# Editing a minibinder against a Clostridial heterodisulfide reductase

The surface our binder covers is part helix and part loop, with leucines lying among polar side chains and exposed backbone groups. It belongs to CoB--CoM heterodisulfide reductase from Clostridia, possibly to just one domain of the enzyme. All structures and outcomes here are computed predictions, not laboratory measurements.

Target sequence: MQYSYYPGCSLEATGVEYNLSTRAVAGALGLELVELPGWTCCGSSSAHAVNKDLALGLAAHNIALAQEQGRDLVVPCSACYTRLCKADHEMRHDPAEKARAERLAGFSYTGKIQIYSFLEIVKDRVGCDEVARAVRKPLTGLKVACYYGCLLVRPPEVRPFDRAEDPTSLDELAAALGAEPVPWCYKTTCCGAGLSLTRPEVVEQLVARILSAAREAGADALVTACPLCQNNLEMRRPAQEGIPVFYFTELMGLAFGLGEAPGWLKKHLVDPFPLLQRFSLVG

Starting binder, 63 residues: MSVEALFRLLRGEPVTKEELEMIADFLYREYGDEEFYRKFLEAIKEGDQEKARKLVIDFLRRH

The predicted pose of the binder on its target:
Amino acid sequence: MQYSYYPGCSLEATGVEYNLSTRAVAGALGLELVELPGWTCCGSSSAHAVNKDLALGLAAHNIALAQEQGRDLVVPCSACYTRLCKADHEMRHDPAEKARAERLAGFSYTGKIQIYSFLEIVKDRVGCDEVARAVRKPLTGLKVACYYGCLLVRPPEVRPFDRAEDPTSLDELAAALGAEPVPWCYKTTCCGAGLSLTRPEVVEQLVARILSAAREAGADALVTACPLCQNNLEMRRPAQEGIPVFYFTELMGLAFGLGEAPGWLKKHLVDPFPLLQRFSLVG
Amino acid sequence: MSVEALFRLLRGEPVTKEELEMIADFLYREYGDEEFYRKFLEAIKEGDQEKARKLVIDFLRRH
């Protein structure tokens, strides 16, 4: 199976371990990810649409690249995924926005390219049975709070692959790896990453609530699919201690027994190695 | 305008020197990155549109 790949600015910077683990896990599952030539950042980290034409143009440019390559597009970052899916949705359903995007980006929109999150590809195109067959080191005993954040599954009319109110795709994947997904109420609570520079005091309160809820549910770790959430949840605490936050692809790499997986984990702000050693998941 | 010219540059299509200068000023207004602005103007002065295109791609990947 072959897909165009949109890493985005976060996966080449603060989320480099998510890029590395995504590519390694895709390879282990027989997926080929072909990076879009000339992709640009979607402006998702701290930027709201300052210039509406620039914002639409950036999204349309990346969609036009995917259209030119002729392969469906994989977008691992939840924020980039949301922006590209929203722009794609508008072009499909609003002739005026389609015409505006076509003018700005200089292309003819066909609608033939589908945009997927990497979680969506693993869950729906590969399937949890195939994932489970690839497991060599089951995550036995590890309790995880699956954290989807506020962008991956919303709005539901743009993101139909999972349930917006109580998503299950990360939970099912974690279970397929041998981990125990814990029930908890904060799966889709916003971590406030978009406010992290302007309202750090609000963000610290949100992070504290999410971490406390995960701990109260009995989780050993959080699991996420977004570099903005991962970084924000680890950075906006009083000390970089306590419950670690994994990308789901890092847990997949550990469970698949990939030799490069421990190297990804060294980039974390909260050291996950004591936890992983307790469960005999690293050497 | 400047946005349309920006995306023509990104696609590798011809843009005029005047359009490249407009793109430079537009990106400086939107992002305020003085180091990028100076490097981009230098590429325009050299007449190297592919260098200018690569600079913009690398710049937009950081944002």

The binder's first helix lies against the target's Leu58, His61, Leu104 and Ala105. Its second meets Asn51 and Leu54, and its fourth runs beside the loop from Trp39 to Cys41. We compare each mutant with the baseline, the best design so far.

## F7W, R11Q and H63I

With F7W, R11Q and H63I, the binder is predicted to bind far less avidly. In the baseline, its Phe7 nestles among the target's Gly57, Leu58, His61, Leu104 and Ala105, its Arg11 hydrogen-bonds to the Ala105 backbone, and its His63 grazes Cys41. The mutant has no reliable placement. Tryptophan may be too bulky or glutamine too short, but we cannot separate the edits.

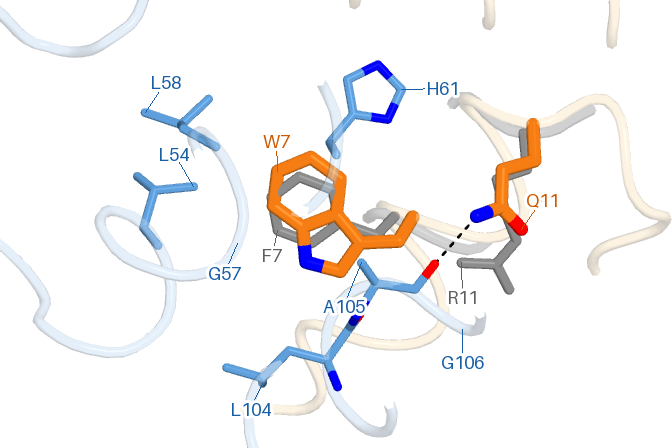
F7W and R11Q near the target's Leu58, His61 and Ala105, with old side chains gray, new ones orange and target residues blue. In every panel, a dashed line is a polar contact in that particular model; the text counts only contacts that most of the models share.

## F26M, E30R and L60F

What F26M, E30R and L60F do to predicted binding is weaken it greatly. The binder's Phe26 and Glu30 normally cover the target's Asn51 and Leu54, with Glu30 hydrogen-bonding to Asn51, while its Leu60 rests on target Thr40. A charge reversal and two changes of shape arrive together, and no dependable structure emerges to tell us which matters.

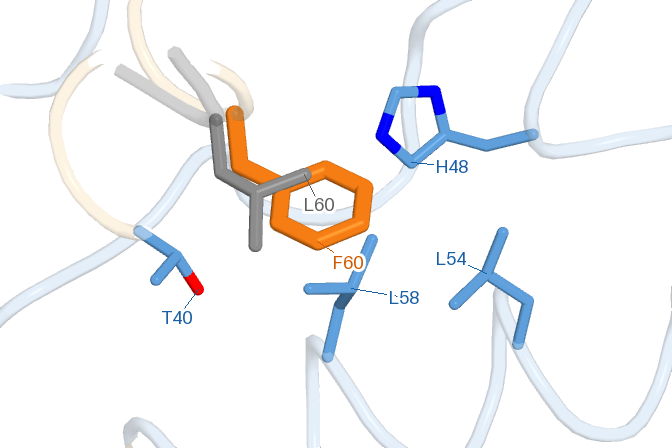
L60F near the target's Thr40, His48, Leu54 and Leu58.

## V3I

Under V3I, the modelled interface becomes stronger. The binder's Ile3 touches the same target residues as valine did, Asp53 and Leu104. Its extra carbon may fill that space better, although the contacts show no gain: binder Glu4 actually loses touch with target Leu104, and binder Phe26 with target Asn51. V3I enters the baseline.

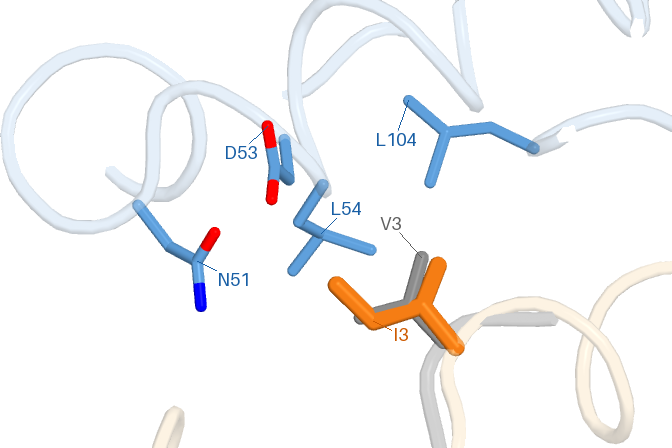
V3I beside the target's Asp53, Leu54 and Leu104.

## F26L

The computed verdict on F26L is essentially unchanged binding. The binder's Phe26 lies against target Leu54, whereas leucine only brushes Asn51. Meanwhile the binder's Ile3 picks up Leu54 and its Glu4 regains Leu104, which may compensate. The ring seems dispensable, but the baseline keeps it.

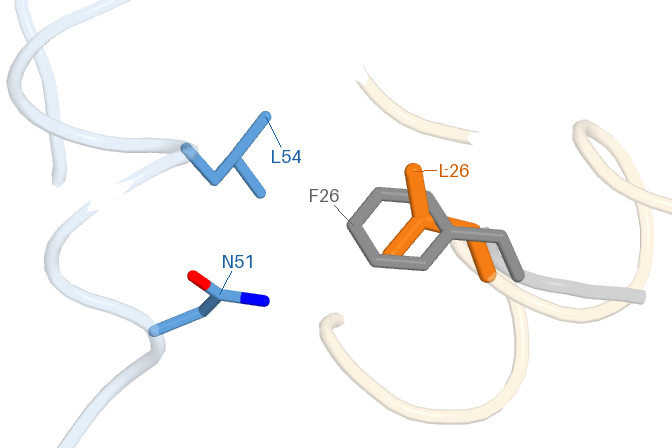
F26L beside the target's Asn51 and Leu54.

## R11T

Computationally, the binder carrying R11T binds less well than the baseline. Its Arg11 donates a hydrogen bond to the backbone of target Ala105 and leans on Gly106. Threonine gives up both and scarcely reaches target His61. A short polar group probably cannot span the distance that arginine does, so Arg11 stays.

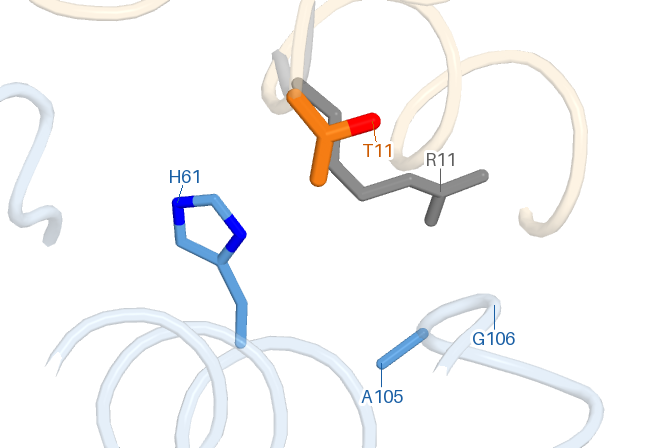
R11T near the target's His61, Ala105 and Gly106.

## E4M, L6P and Y31E

Due to E4M, L6P and Y31E, the predicted interaction is severely undermined. The binder's Glu4 and Leu6 make only glancing contacts in this baseline, but its Tyr31 covers the target's Ala47 and Leu54. Proline can disrupt the first helix, and glutamate puts a charge beside a nonpolar patch. Either could matter, and the mutant cannot be positioned with any certainty.

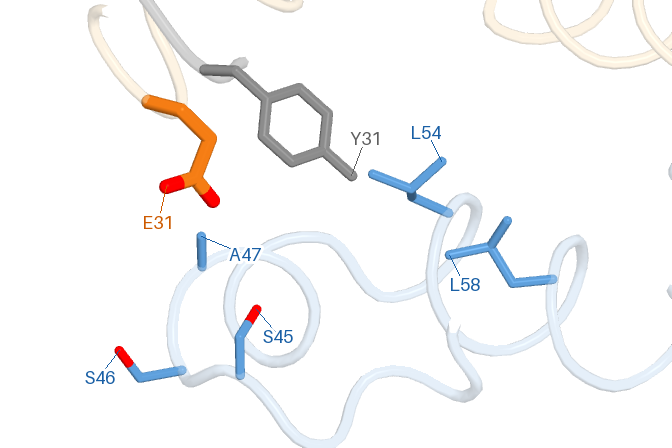
Y31E near the target's Ala47, Leu54 and Leu58.

## E13R, T16S and V56A

With E13R, T16S and V56A, the binder is expected to bind more avidly. None of the three original side chains holds a steady contact, and neither does the new Ser16 or Ala56. The binder's Arg13, however, hydrogen-bonds to the backbone of target Gly106. Its Arg11 now bonds to that backbone too, and forms a salt bridge with target Glu68.

Arginine suits backbone carbonyls and acids alike, so E13R is a plausible cause, though it is never tested alone. All three edits are carried forward.

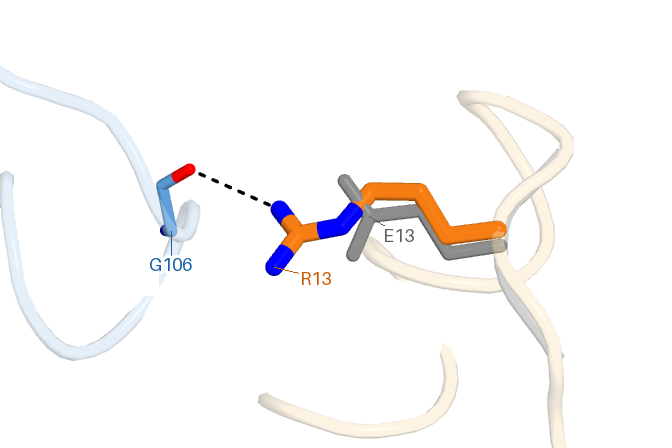
E13R beside the target's Gly106.

## R61L

What R61L does to modelled binding is weaken it sharply. The binder's Arg61 both lies against target Trp39 and hydrogen-bonds to its backbone. Leucine retains the nonpolar contact but has no side-chain donor, which suggests that the hydrogen bond is important. We keep arginine.

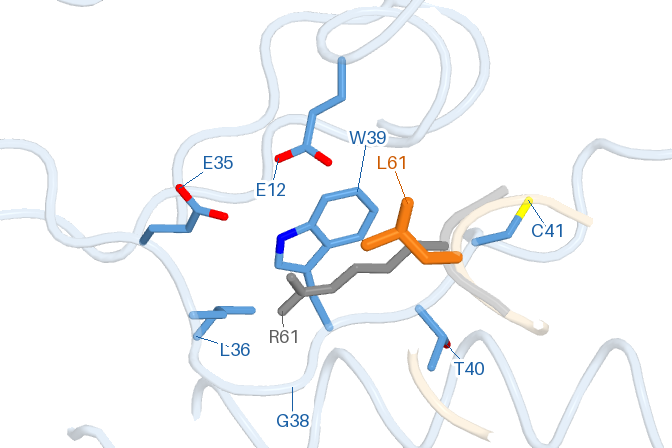
R61L by the target loop containing Gly38, Trp39 and Thr40.

## L10I, E30D and I57K

Under L10I, E30D and I57K, the predicted interface becomes weaker. The binder's Ile10 still meets target His61. Its Asp30 keeps the hydrogen bond to target Asn51 but loses the close packing, and its Lys57 abandons isoleucine's contact with target Gly38.

Elsewhere, binder Arg61 gains salt bridges with the target's Glu12 and Glu35, while both it and binder Arg11 lose their bonds to the target backbone. The new charge pairs apparently do not repay these losses, and the baseline stands.

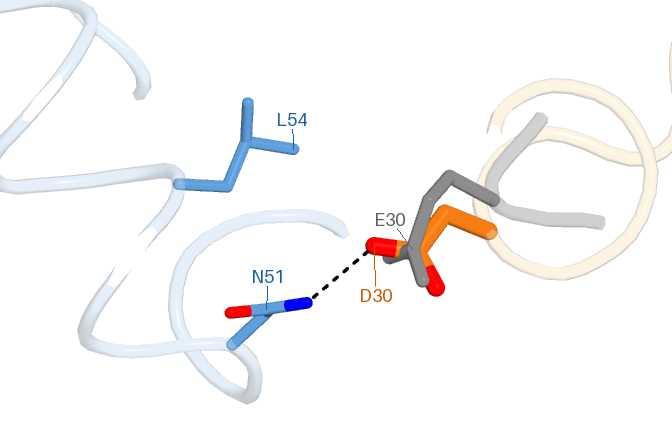
E30D beside the target's Asn51 and Leu54.

## I23V

The computed verdict on I23V is about the same binding. Neither isoleucine nor valine at this position in the binder's second helix has a lasting target contact, so removing one carbon plausibly matters little. The edit is not kept.

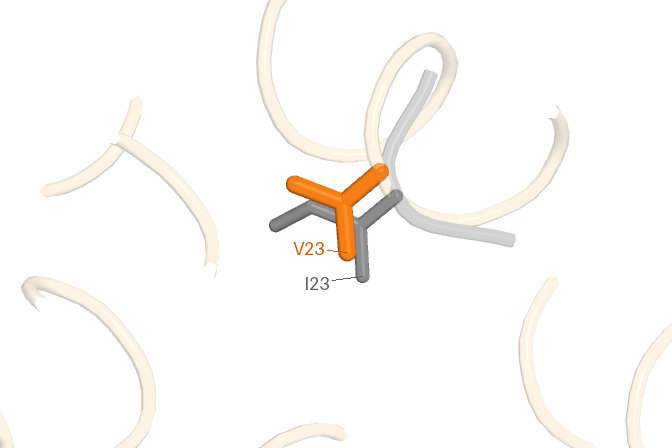
I23V, with no target residue close enough to draw.

## R13Y, L60V and R61Q

Computationally, the binder carrying R13Y, L60V and R61Q binds far worse than the baseline, and its placement is uncertain. These edits replace the binder arginines that bond to the target backbone at Gly106 and Trp39, and shorten the leucine resting on target Thr40. Losing Arg61 may be enough, given R61L, but this mutant cannot establish that.

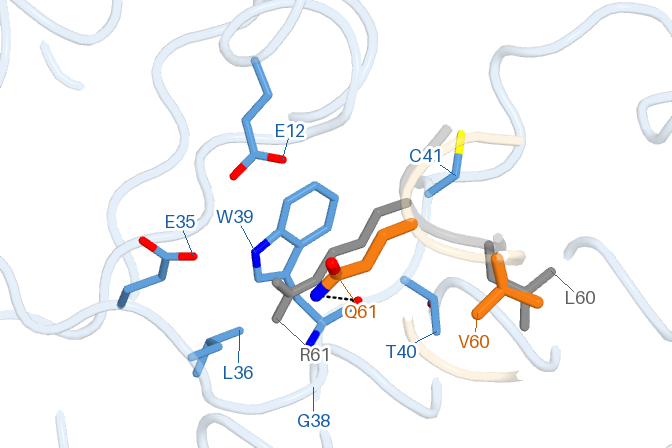
R61Q and L60V near the target's Trp39, Thr40 and Cys41.

## E4R, R11V and F26M

Due to E4R, R11V and F26M, the modelled interaction is greatly undermined. The binder's Arg4 keeps glutamate's contacts with the target's Arg103 and Leu104, and adds a hydrogen bond to the Arg103 backbone. But its Val11 merely skims target His61, forfeiting arginine's contact with Leu65, salt bridge to Glu68 and bonds to Ala105 and Gly106.

Binder Met26 also leaves target Leu54, and binder Arg13 releases target Gly106. The loss at position 11 echoes R11T, although the other edits may contribute. None is kept.

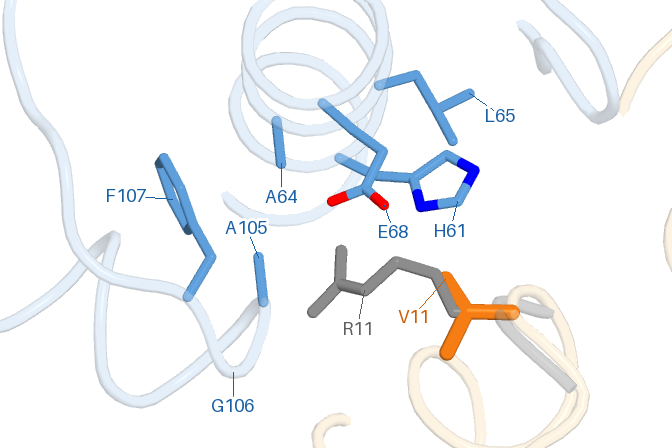
R11V near the target's His61, Leu65, Glu68, Ala105 and Gly106.

## H63L

With H63L, the binder is predicted to bind more avidly. Its terminal His63 meets target His48 through a backbone hydrogen bond, whereas leucine settles against that residue. Binder Leu60 also gains contact with target Leu58. Nonpolar packing seems worth more than the bond at this chain end, and H63L joins the baseline.

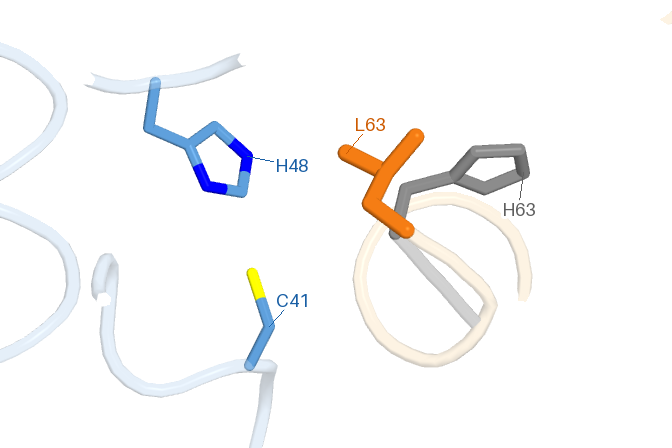
H63L beside the target's Cys41 and His48.

## R61M

What R61M does to predicted binding is weaken it greatly. Methionine touches the target's Cys9 and Thr40 as well as Trp39, yet, like leucine, it lacks arginine's hydrogen bond to the Trp39 backbone. The binder's Phe26, Tyr31 and Leu60 also lose their respective contacts with the target's Leu54, His48 and Thr40, though its Arg13 gains a salt bridge with Glu68. Extra nonpolar contact appears to be no substitute for Arg61, which stays.

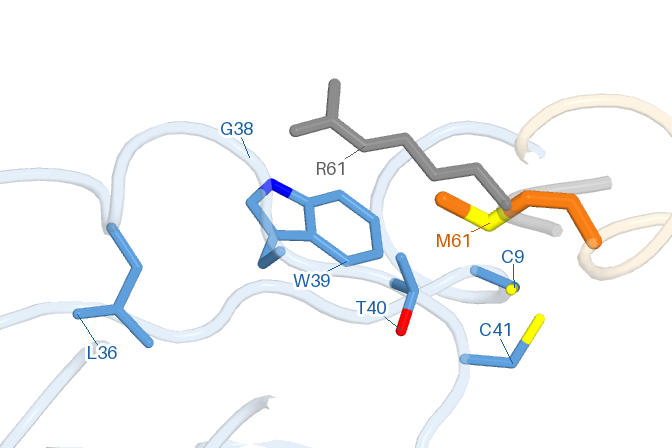
R61M among the target's Cys9, Trp39 and Thr40.

## F7L, E30K and L63F

Under F7L, E30K and L63F, the computed interface becomes much weaker. The binder's Leu7 keeps the target's Gly57 and Ala105 and adds Leu104, but misses Leu54, Leu58 and His61. Its Lys30 trades target Asn51 for the Ala47 backbone, and its Phe63 trades packing against His48 for a backbone hydrogen bond with Ser45.

The binder's Ile3, Tyr31 and Leu60 each lose a target leucine too. Poorer nonpolar packing is a likely explanation, though no single edit can be blamed. The baseline is retained.

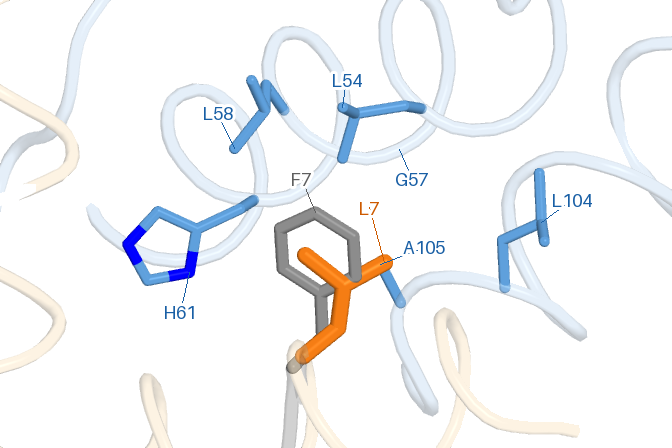
F7L among the target's Leu54, Gly57, Leu58, His61 and Ala105.

## L41Q

The computed verdict on L41Q is little change in binding. This position in the binder's third helix has no stable target contact with either side chain. Binder Leu63 slips off target His48 without evident cost, a caution against reading too much into one contact. The edit is not adopted.

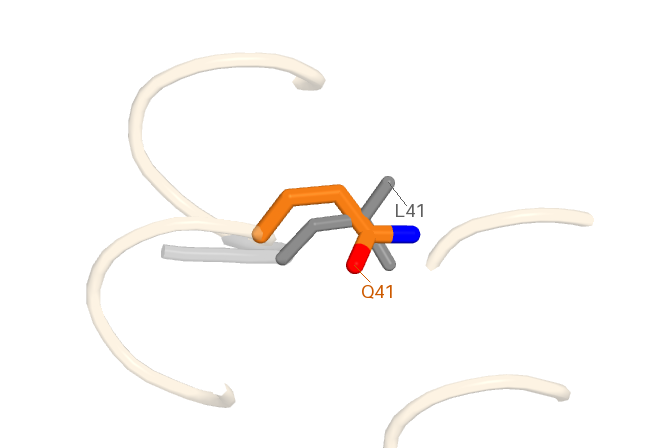
L41Q, with no target residue near enough to show.

## What the target wants

The best design carries V3I, E13R, T16S, V56A and H63L. It is predicted to bind far better than the starting binder, and its interface is modelled with confidence.

Final binder: MSIEALFRLLRGRPVSKEELEMIADFLYREYGDEEFYRKFLEAIKEGDQEKARKLAIDFLRRL

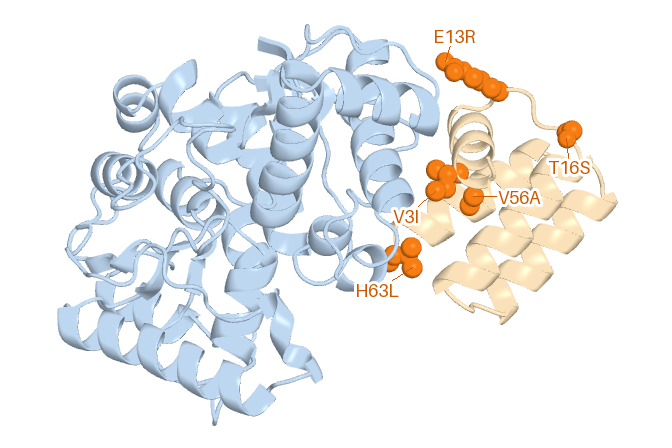
The final complex, with the target pale blue, the binder pale orange and side chains that differ from the start as orange spheres.

The predictions favor a nonpolar centre. The binder's Phe7 spans the target's Leu54, Gly57, Leu58, His61 and Ala105, supported by binder Ile3, Leu10 and Tyr31, while position 26 accepts phenylalanine or leucine. At the binder's far end, Leu60 lies on target Thr40 and pairs its backbone with Cys41, and leucine is preferred to histidine at position 63.

Around this centre, the predictions favor long side chains that bond to the target backbone: Arg61 to Trp39, Arg11 to Ala105 and Gly106, and probably Arg13 to Gly106. Binder Arg11 also pairs with target Glu68, and the binder's Glu4 and Glu30 complement the target's Arg103 and Asn51.

The clearest things to avoid are a short side chain at binder position 11 and a nonpolar one at 61. Replacing the binder's Phe7, Glu30, Tyr31 or Leu60 also looks risky, though that evidence comes only from combined edits.